The target is a BrnT family toxin from Xanthobacter: MGETDDLEWDDGKDAANRVKHGLPLSIAGRLFDGRPRLDRQSIKPPQTELRFETFAAIGEDVLLYIWTWRRGKRRAISLRMAKRSERRAYQEAIGGS

The starting binder is an antibody Fv: VH: QVQLQESGPGLVKPSETLSLTCTVSGFSDDWLILHWVRQAPGKGLEWLGVIIDNGVTQYNTPFTSRLTISVDTSKNQFSLKLSSVTAADTAVYYCARTIMGALKHWGQGTLVTVSS VL: EIVLTQSPDFQSVTPKEKVTITCRASQSVDEDLHWYQQKPDQSPKLLIKHAELLLSGIPSRFSGSGSGTDFTLTINSLEAEDAATYYCQQSYSTPWTFGQGTKLEIK

Modelled complex:
Amino acid sequence: MGETDDLEWDDGKDAANRVKHGLPLSIAGRLFDGRPRLDRQSIKPPQTELRFETFAAIGEDVLLYIWTWRRGKRRAISLRMAKRSERRAYQEAIGGS
Amino acid sequence: QVQLQESGPGLVKPSETLSLTCTVSGFSDDWLILHWVRQAPGKGLEWLGVIIDNGVTQYNTPFTSRLTISVDTSKNQFSLKLSSVTAADTAVYYCARTIMGALKHWGQGTLVTVSS
Amino acid sequence: EIVLTQSPDFQSVTPKEKVTITCRASQSVDEDLHWYQQKPDQSPKLLIKHAELLLSGIPSRFSGSGSGTDFTLTINSLEAEDAATYYCQQSYSTPWTFGQGTKLEIK
Repeated sequence: MGETDDLEWDDGKDAANRVKHGLPLSIAGRLFDGRPRLDRQSIKPPQTELRFETFAAIGEDVLLYIWTWRRGKRRAISLRMAKRSERRAYQEAIGGS
Repeated sequence: QVQLQESGPGLVKPSETLSLTCTVSGFSDDWLILHWVRQAPGKGLEWLGVIIDNGVTQYNTPFTSRLTISVDTSKNQFSLKLSSVTAADTAVYYCARTIMGALKHWGQGTLVTVSS
Repeated sequence: EIVLTQSPDFQSVTPKEKVTITCRASQSVDEDLHWYQQKPDQSPKLLIKHAELLLSGIPSRFSGSGSGTDFTLTINSLEAEDAATYYCQQSYSTPWTFGQGTKLEIK
């Protein structure tokens, strides 16, 4: 189990995320540093766990972070590049001035 | 700027072990995920495997019995060993760093010839 | 494993012409498809990541499109330095795989 003050993650899921998506779960904390983001509840089950989606950009790349609450911390589930439709949703959400 | 450089013997005898090193420089230590890719002369690219900086690996299926990828984080060095080589293992070997599934940084490649 | 099939294998082209290269996956790879350029005796160079995202420093004459199983790399006004072999690569699932390559030559 890896962690920072505000984030925790399973080491096995971290290794899988690095292999599959090329990103460590530990960098998900950067998405909450005050940069423009879109937060929403995940519409995909599982039925036993409430999950959340956070979209934010690192550089030119929009990332999707999936997480759940565990004991007052965000527990990282996965971090990946946002898909085309998700990038459009993100840009619409942050550009609604 | 991240730089990758492969090194090792250019000639290996059949049935012996091919051994290569990839040295990474110019990198902040946020994370490192390294892939090995090879290219036989006149042929396309073949993915061999991946290693993350804590030593976890995954290998392409045909190589699971012969391939070992390892890391020495104190030297920022990654190693590839391929045992029981044949002429079919003659190729240019690359190390490459992924960012989000895309192989953005590549070494210059090193040719390994398997010959008697 | 996911097989990527490129078309054409080889094309001889005239400068200023539009060139289209396709990559077809044996099963869906979503948008996890990347394009590389490789010149003789050089390492592959990443041009486009995630189907359509052009890397910084790559000329705007290069573009990519597609999702799922069918992907296209386009060079909108070919230049002499674009003579190279082009590869697609999927990162949707391991083992990662490459297409067989498309060689472009200048007439």

The site has two main patches. The heavy chain (HC) covers a helix and loop running from target Ala15 to Pro24, along with nearby Ile27. The light chain (LC) faces target Asp61, Met81 and the basic cluster of Lys83, Arg84 and Arg87. Binder residues always carry HC or LC, and unprefixed residues belong to the target. Numbering is sequential along each chain and follows no antibody scheme. All structures and effects described here come from comparing computed predictions, and none has been measured.

Each mutant is made from the baseline, the best design so far. The first carries LC p.Trp96Met, at a CDR-L3 residue that only grazes Val19. After this edit, the binder is predicted to hold the target about as tightly as the baseline does. Methionine makes no lasting contact, suggesting that the ring contributes little. The edit is not kept.

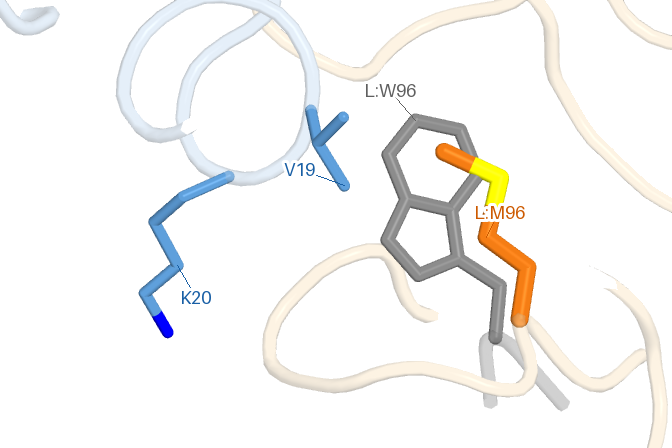
LC p.Trp96Met beside Val19 and Lys20, with the old side chain gray, the new one orange and target residues blue. These views use one predicted model apiece and draw its polar contacts as dashes; the text follows the consensus of the predictions, so the two can differ.

LC p.Asp30Tyr replaces a CDR-L1 aspartate that lies against Lys83 and forms a salt bridge with it. Predicted binding is impaired. The mutant cannot be placed reliably on the target, but the loss of the charge pair is a plausible cause.

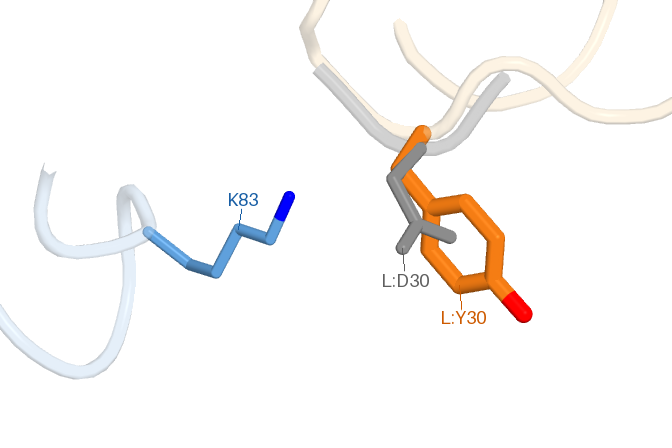
LC p.Asp30Tyr with target Lys83.

HC p.Ile33Trp enlarges a CDR-H1 side chain that rests on Arg18 and Gly22. With tryptophan installed, the Fv is expected to be an inferior binder. Its position on the target is uncertain, and the indole may be too bulky for this space.

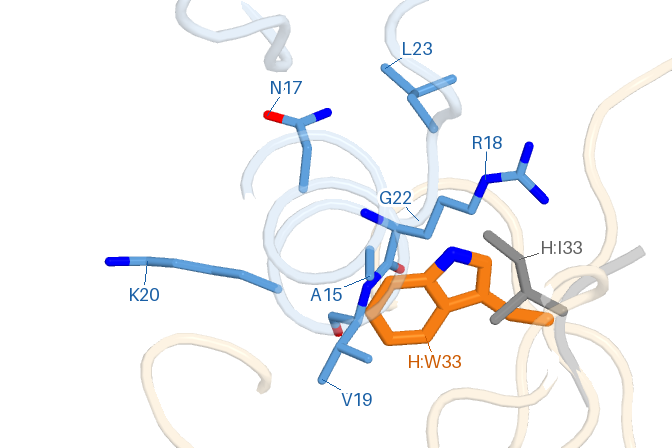
HC p.Ile33Trp, laid onto the baseline pose, near Arg18, Val19 and Gly22.

In CDR-L2, LC p.Glu52Ile removes a glutamate that leans on Arg84 and pairs with both Arg84 and Arg87. The modelled binder holds on more loosely than the baseline. No dependable arrangement emerges, but a hydrocarbon side chain cannot form either salt bridge, which probably explains the loss.

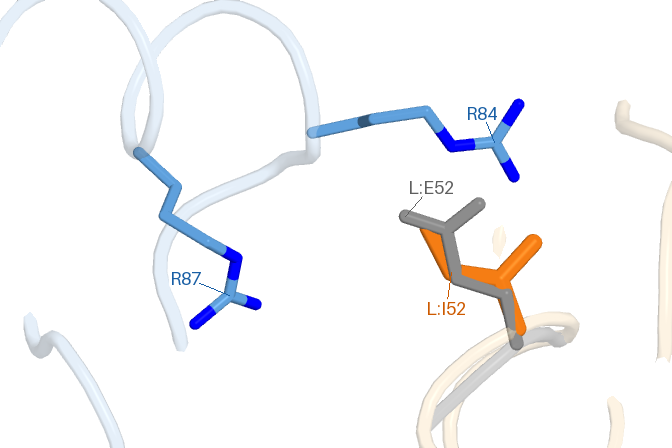
LC p.Glu52Ile with target Arg84 and Arg87.

HC p.Met100Ala shortens a CDR-H3 residue that touches Leu23, Asp61 and Leu63. Computed binding is greatly improved, and this mutant becomes the baseline. Alanine sits against Leu23 and Met81, and its backbone hydrogen-bonds to that of Gly22. Elsewhere, HC Ile33 gains contact with Leu23, while HC Trp31 loses contact with Ile27. The smaller side chain likely lets the loop approach closely enough for the main chains to pair. A long residue can touch the target and still be in the way.

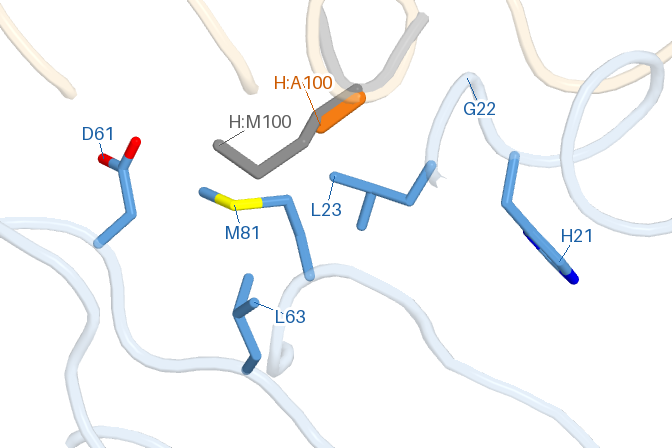
HC p.Met100Ala among Gly22, Leu23, Asp61, Leu63 and Met81.

The next mutant combines HC p.Ile33Asp with HC p.Leu34Ile. HC Ile33 touches Arg18, Gly22 and Leu23, whereas HC Leu34 has no consistent target contact. With both installed, the Fv is predicted to be a superior binder, and both are carried forward. The aspartate lies against Arg18 and forms a salt bridge with it, HC Ile34 stays out of contact, and HC Gln58 loses touch with Val19. The new charge pair is an attractive explanation, but neither edit is tested alone, so the gain belongs to the two together.

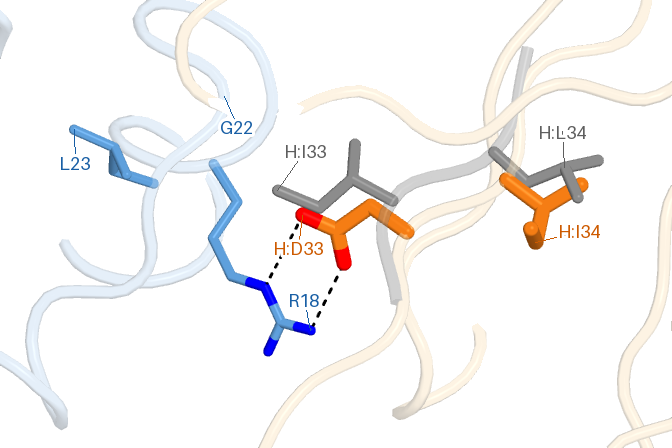
HC p.Ile33Asp and HC p.Leu34Ile with Arg18, Gly22 and Leu23.

HC p.Gly101Tyr adds a ring where CDR-H3 lightly brushes His21 and Gly22. After this edit, the computed hold on the target is far looser than the baseline's. The complex has no trustworthy geometry to inspect. The loop may lack room for a ring, or it may need the backbone angles that glycine allows.

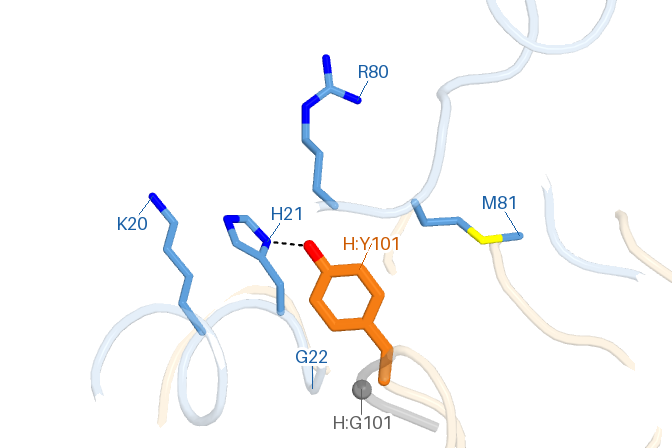
HC p.Gly101Tyr near His21, Gly22, Arg80 and Met81.

LC p.Glu31Asp shortens a CDR-L1 glutamate that touches Lys83 and Arg84, hydrogen-bonds to the Arg84 backbone, and forms salt bridges with Arg84 and Arg87. In predicted binding, this mutant is impaired. Aspartate retains only the hydrogen bond, although LC Asp30 now nestles against Lys83. Because the charge is the same, the likely problem is reach.

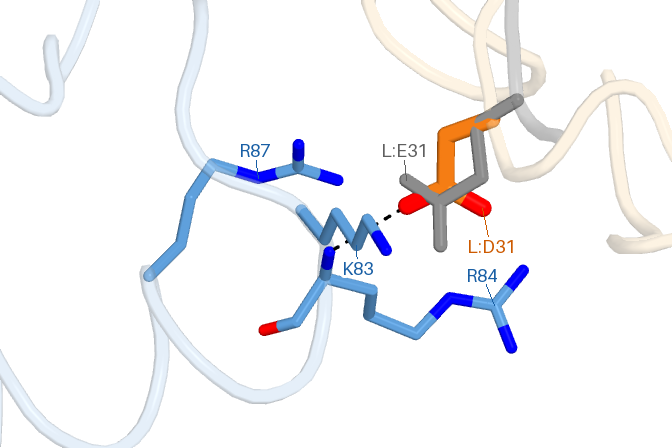
LC p.Glu31Asp with Lys83, Arg84 and Arg87.

HC p.Trp31Val replaces the CDR-H1 indole, which in the current baseline covers both Pro24 and Ile27. With valine installed, the Fv is expected to be a far inferior binder. Its binding mode is unresolved, but a small branched side chain presumably cannot span this hydrophobic patch.

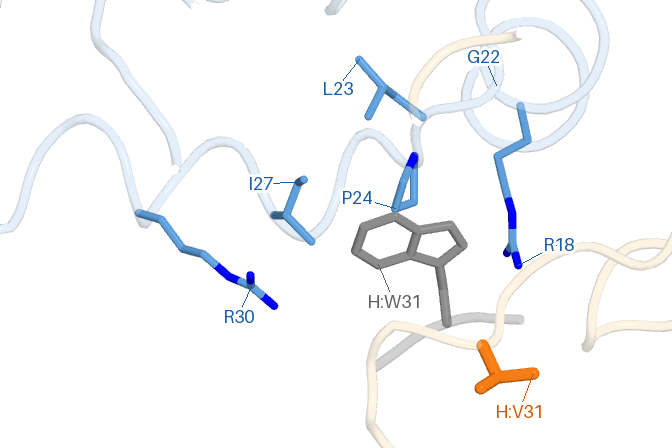
HC p.Trp31Val, laid onto the baseline pose, near Pro24 and Ile27.

HC p.Asp53Asn and LC p.Lys49Phe together alter two salt-bridging residues: the CDR-H2 aspartate pairs with Arg18, and the framework lysine with Asp61. After these edits, the binder is predicted to hold on much more loosely than the baseline. The new contacts cannot be assigned with confidence. Lost charge pairing is a likely cause, though the share of each edit is unknown.

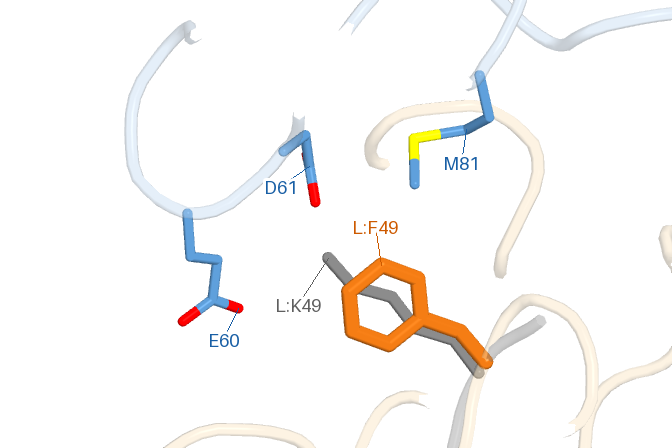
LC p.Lys49Phe with Glu60, Asp61 and Met81.

HC p.Trp31His puts a smaller, more polar ring in place of the tryptophan over Pro24 and Ile27. Modelled binding is impaired. Histidine still meets Pro24 but misses Ile27, while HC Val50 and HC Gln58 gain contact with Val19. The penalty is milder than with valine, suggesting that a flat ring does part of the job and the larger indole does more.

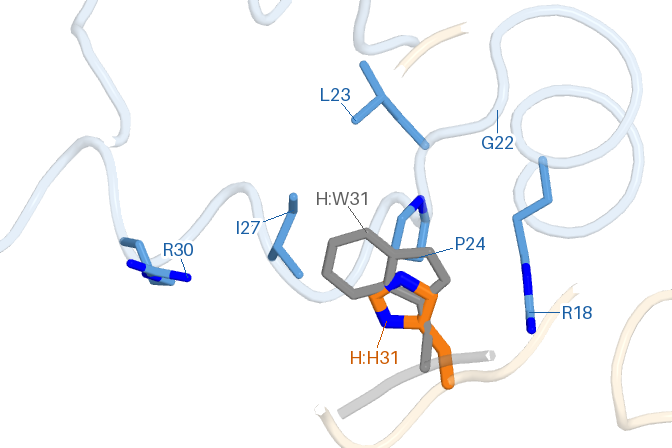
HC p.Trp31His near Leu23, Pro24 and Ile27.

Another mutant pairs HC p.Trp31Val with LC p.His50Glu, changing both the tryptophan on Pro24 and Ile27 and a CDR-L2 histidine that rests on Met81. With both installed, the Fv is computed to be a much poorer binder. It finds no convincing position on the target. Since the valine edit alone causes a large loss, little can be inferred about the glutamate.

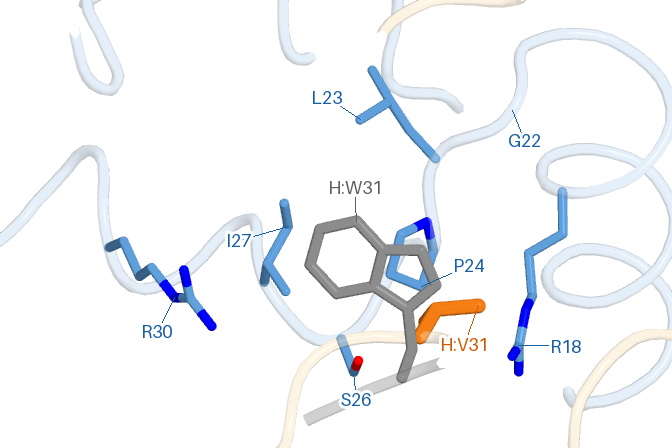
HC p.Trp31Val, overlaid on the baseline pose, with Pro24, Ser26 and Ile27.

LC p.Trp96Ile returns to the tryptophan at the edge of Val19. The predicted hold is about as tight as the baseline's, and tryptophan stays. Like methionine, isoleucine makes no persistent contact, which supports a peripheral role for this position.

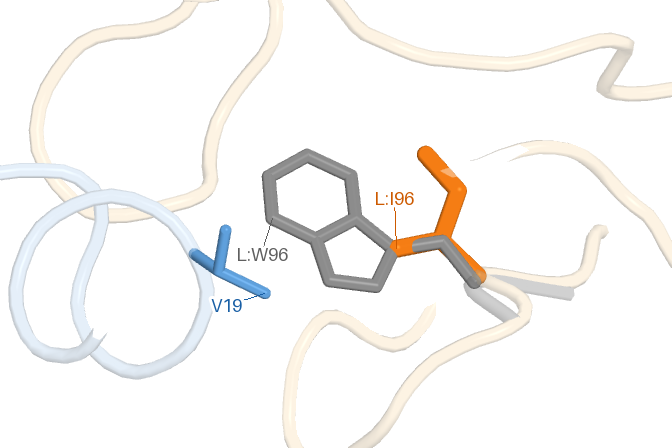
LC p.Trp96Ile with target Val19.

LC p.Asp30Glu lengthens the acid that pairs with Lys83. Computed binding is essentially unchanged, so the baseline stands. Glutamate preserves the salt bridge. Set beside the tyrosine mutant, this suggests that charge matters more than length here, perhaps because the flexible lysine can adjust.

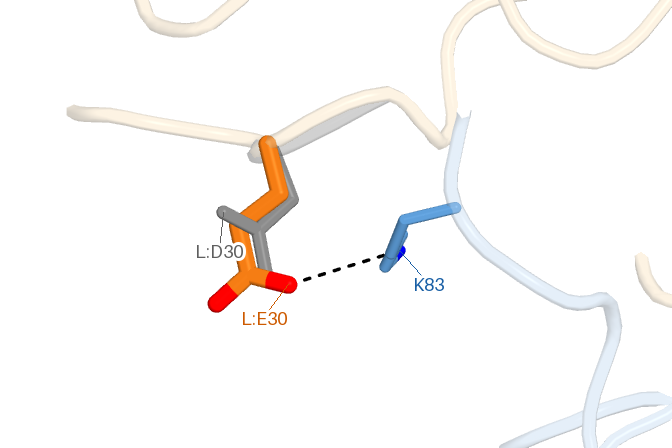
LC p.Asp30Glu with target Lys83.

HC p.Thr98Phe replaces a CDR-H3 threonine that lies against Gly22. With phenylalanine installed, the Fv is predicted to be a superior binder, and it becomes the baseline. The new residue extends across Lys20, His21 and Gly22. The HC Leu32 backbone gains a hydrogen bond to Arg18, and HC Ala100 gains a main-chain bond with His21, although LC Glu31 loses its salt bridge to Arg87. The ring probably fills space along the target loop and steadies the neighbouring backbone pairing.

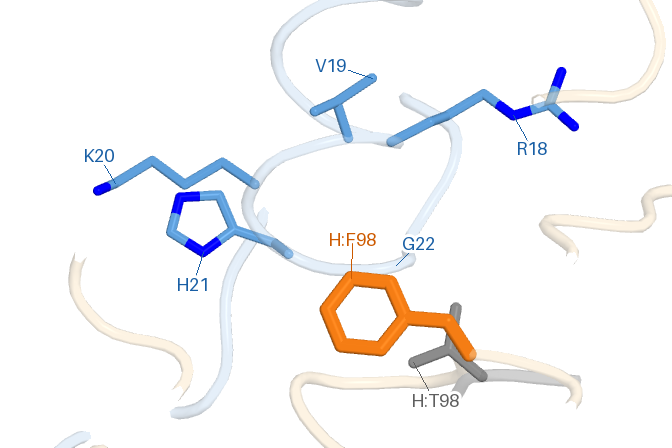
HC p.Thr98Phe beside Lys20, His21 and Gly22.

LC p.Asp30Gly and LC p.Leu53Val change the partner of Lys83 and a CDR-L2 leucine that rests on Arg87. After these edits, the binder is expected to hold on more loosely than the baseline. Glycine makes no stable contact, and valine scarcely reaches Arg87. Either loss, or both, could be responsible.

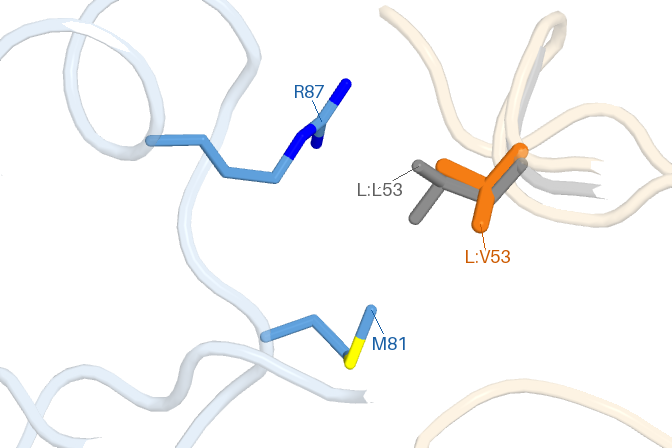
LC p.Leu53Val with Met81 and Arg87.

LC p.Ser56Asp introduces an acid where CDR-L2 just skims Glu60. Predicted binding is about the same, and the edit is not kept. Aspartate makes equally marginal contact, so the like charges may be too exposed to solvent to repel appreciably.

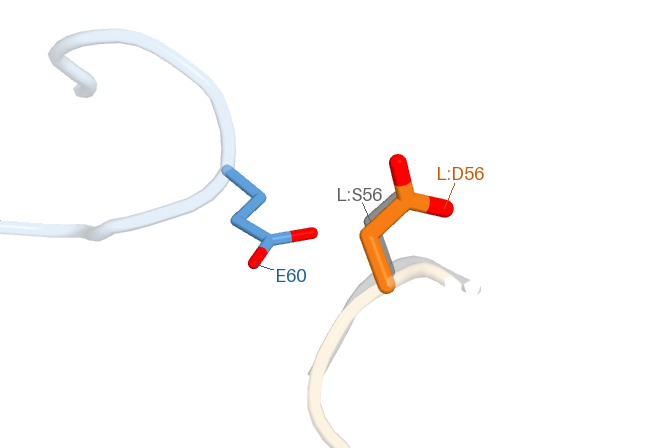
LC p.Ser56Asp with target Glu60.

The best design overall carries HC p.Ile33Asp, HC p.Leu34Ile, HC p.Thr98Phe and HC p.Met100Ala. It is predicted to bind far better than the starting Fv, and its interface is modelled with confidence.

Its sequence is: VH: QVQLQESGPGLVKPSETLSLTCTVSGFSDDWLDIHWVRQAPGKGLEWLGVIIDNGVTQYNTPFTSRLTISVDTSKNQFSLKLSSVTAADTAVYYCARFIAGALKHWGQGTLVTVSS VL: EIVLTQSPDFQSVTPKEKVTITCRASQSVDEDLHWYQQKPDQSPKLLIKHAELLLSGIPSRFSGSGSGTDFTLTINSLEAEDAATYYCQQSYSTPWTFGQGTKLEIK

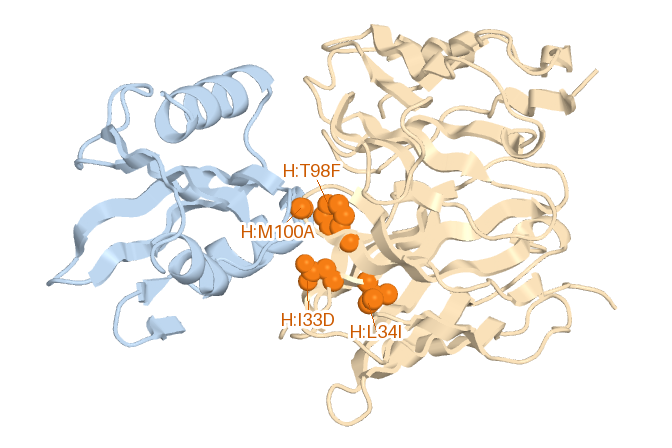
The whole final complex, with the target pale blue, the binder pale orange and side chains that differ from the start as orange spheres.

Against this target, the predictions favor a CDR-H3 that pairs its backbone with His21 and Gly22, using an aromatic ring at HC 98, a small side chain at HC 100 and glycine at HC 101. They favor a large aromatic at HC 31 to cover Pro24 and Ile27. Acids at HC 33 and HC 53 for Arg18, lysine at LC 49 for Asp61, and leucine at LC 53 for Arg87 also appear favorable, although that evidence comes from paired edits.

The basic cluster is best matched in the models by acids: aspartate or glutamate at LC 30, and glutamate at LC 31 and LC 52. LC 56 and LC 96 tolerate the substitutions tried. The predictions argue against bulky side chains at HC 33, HC 100 and HC 101, a smaller residue at HC 31, a shorter acid at LC 31, and neutral replacements for the acids that face Lys83, Arg84 and Arg87.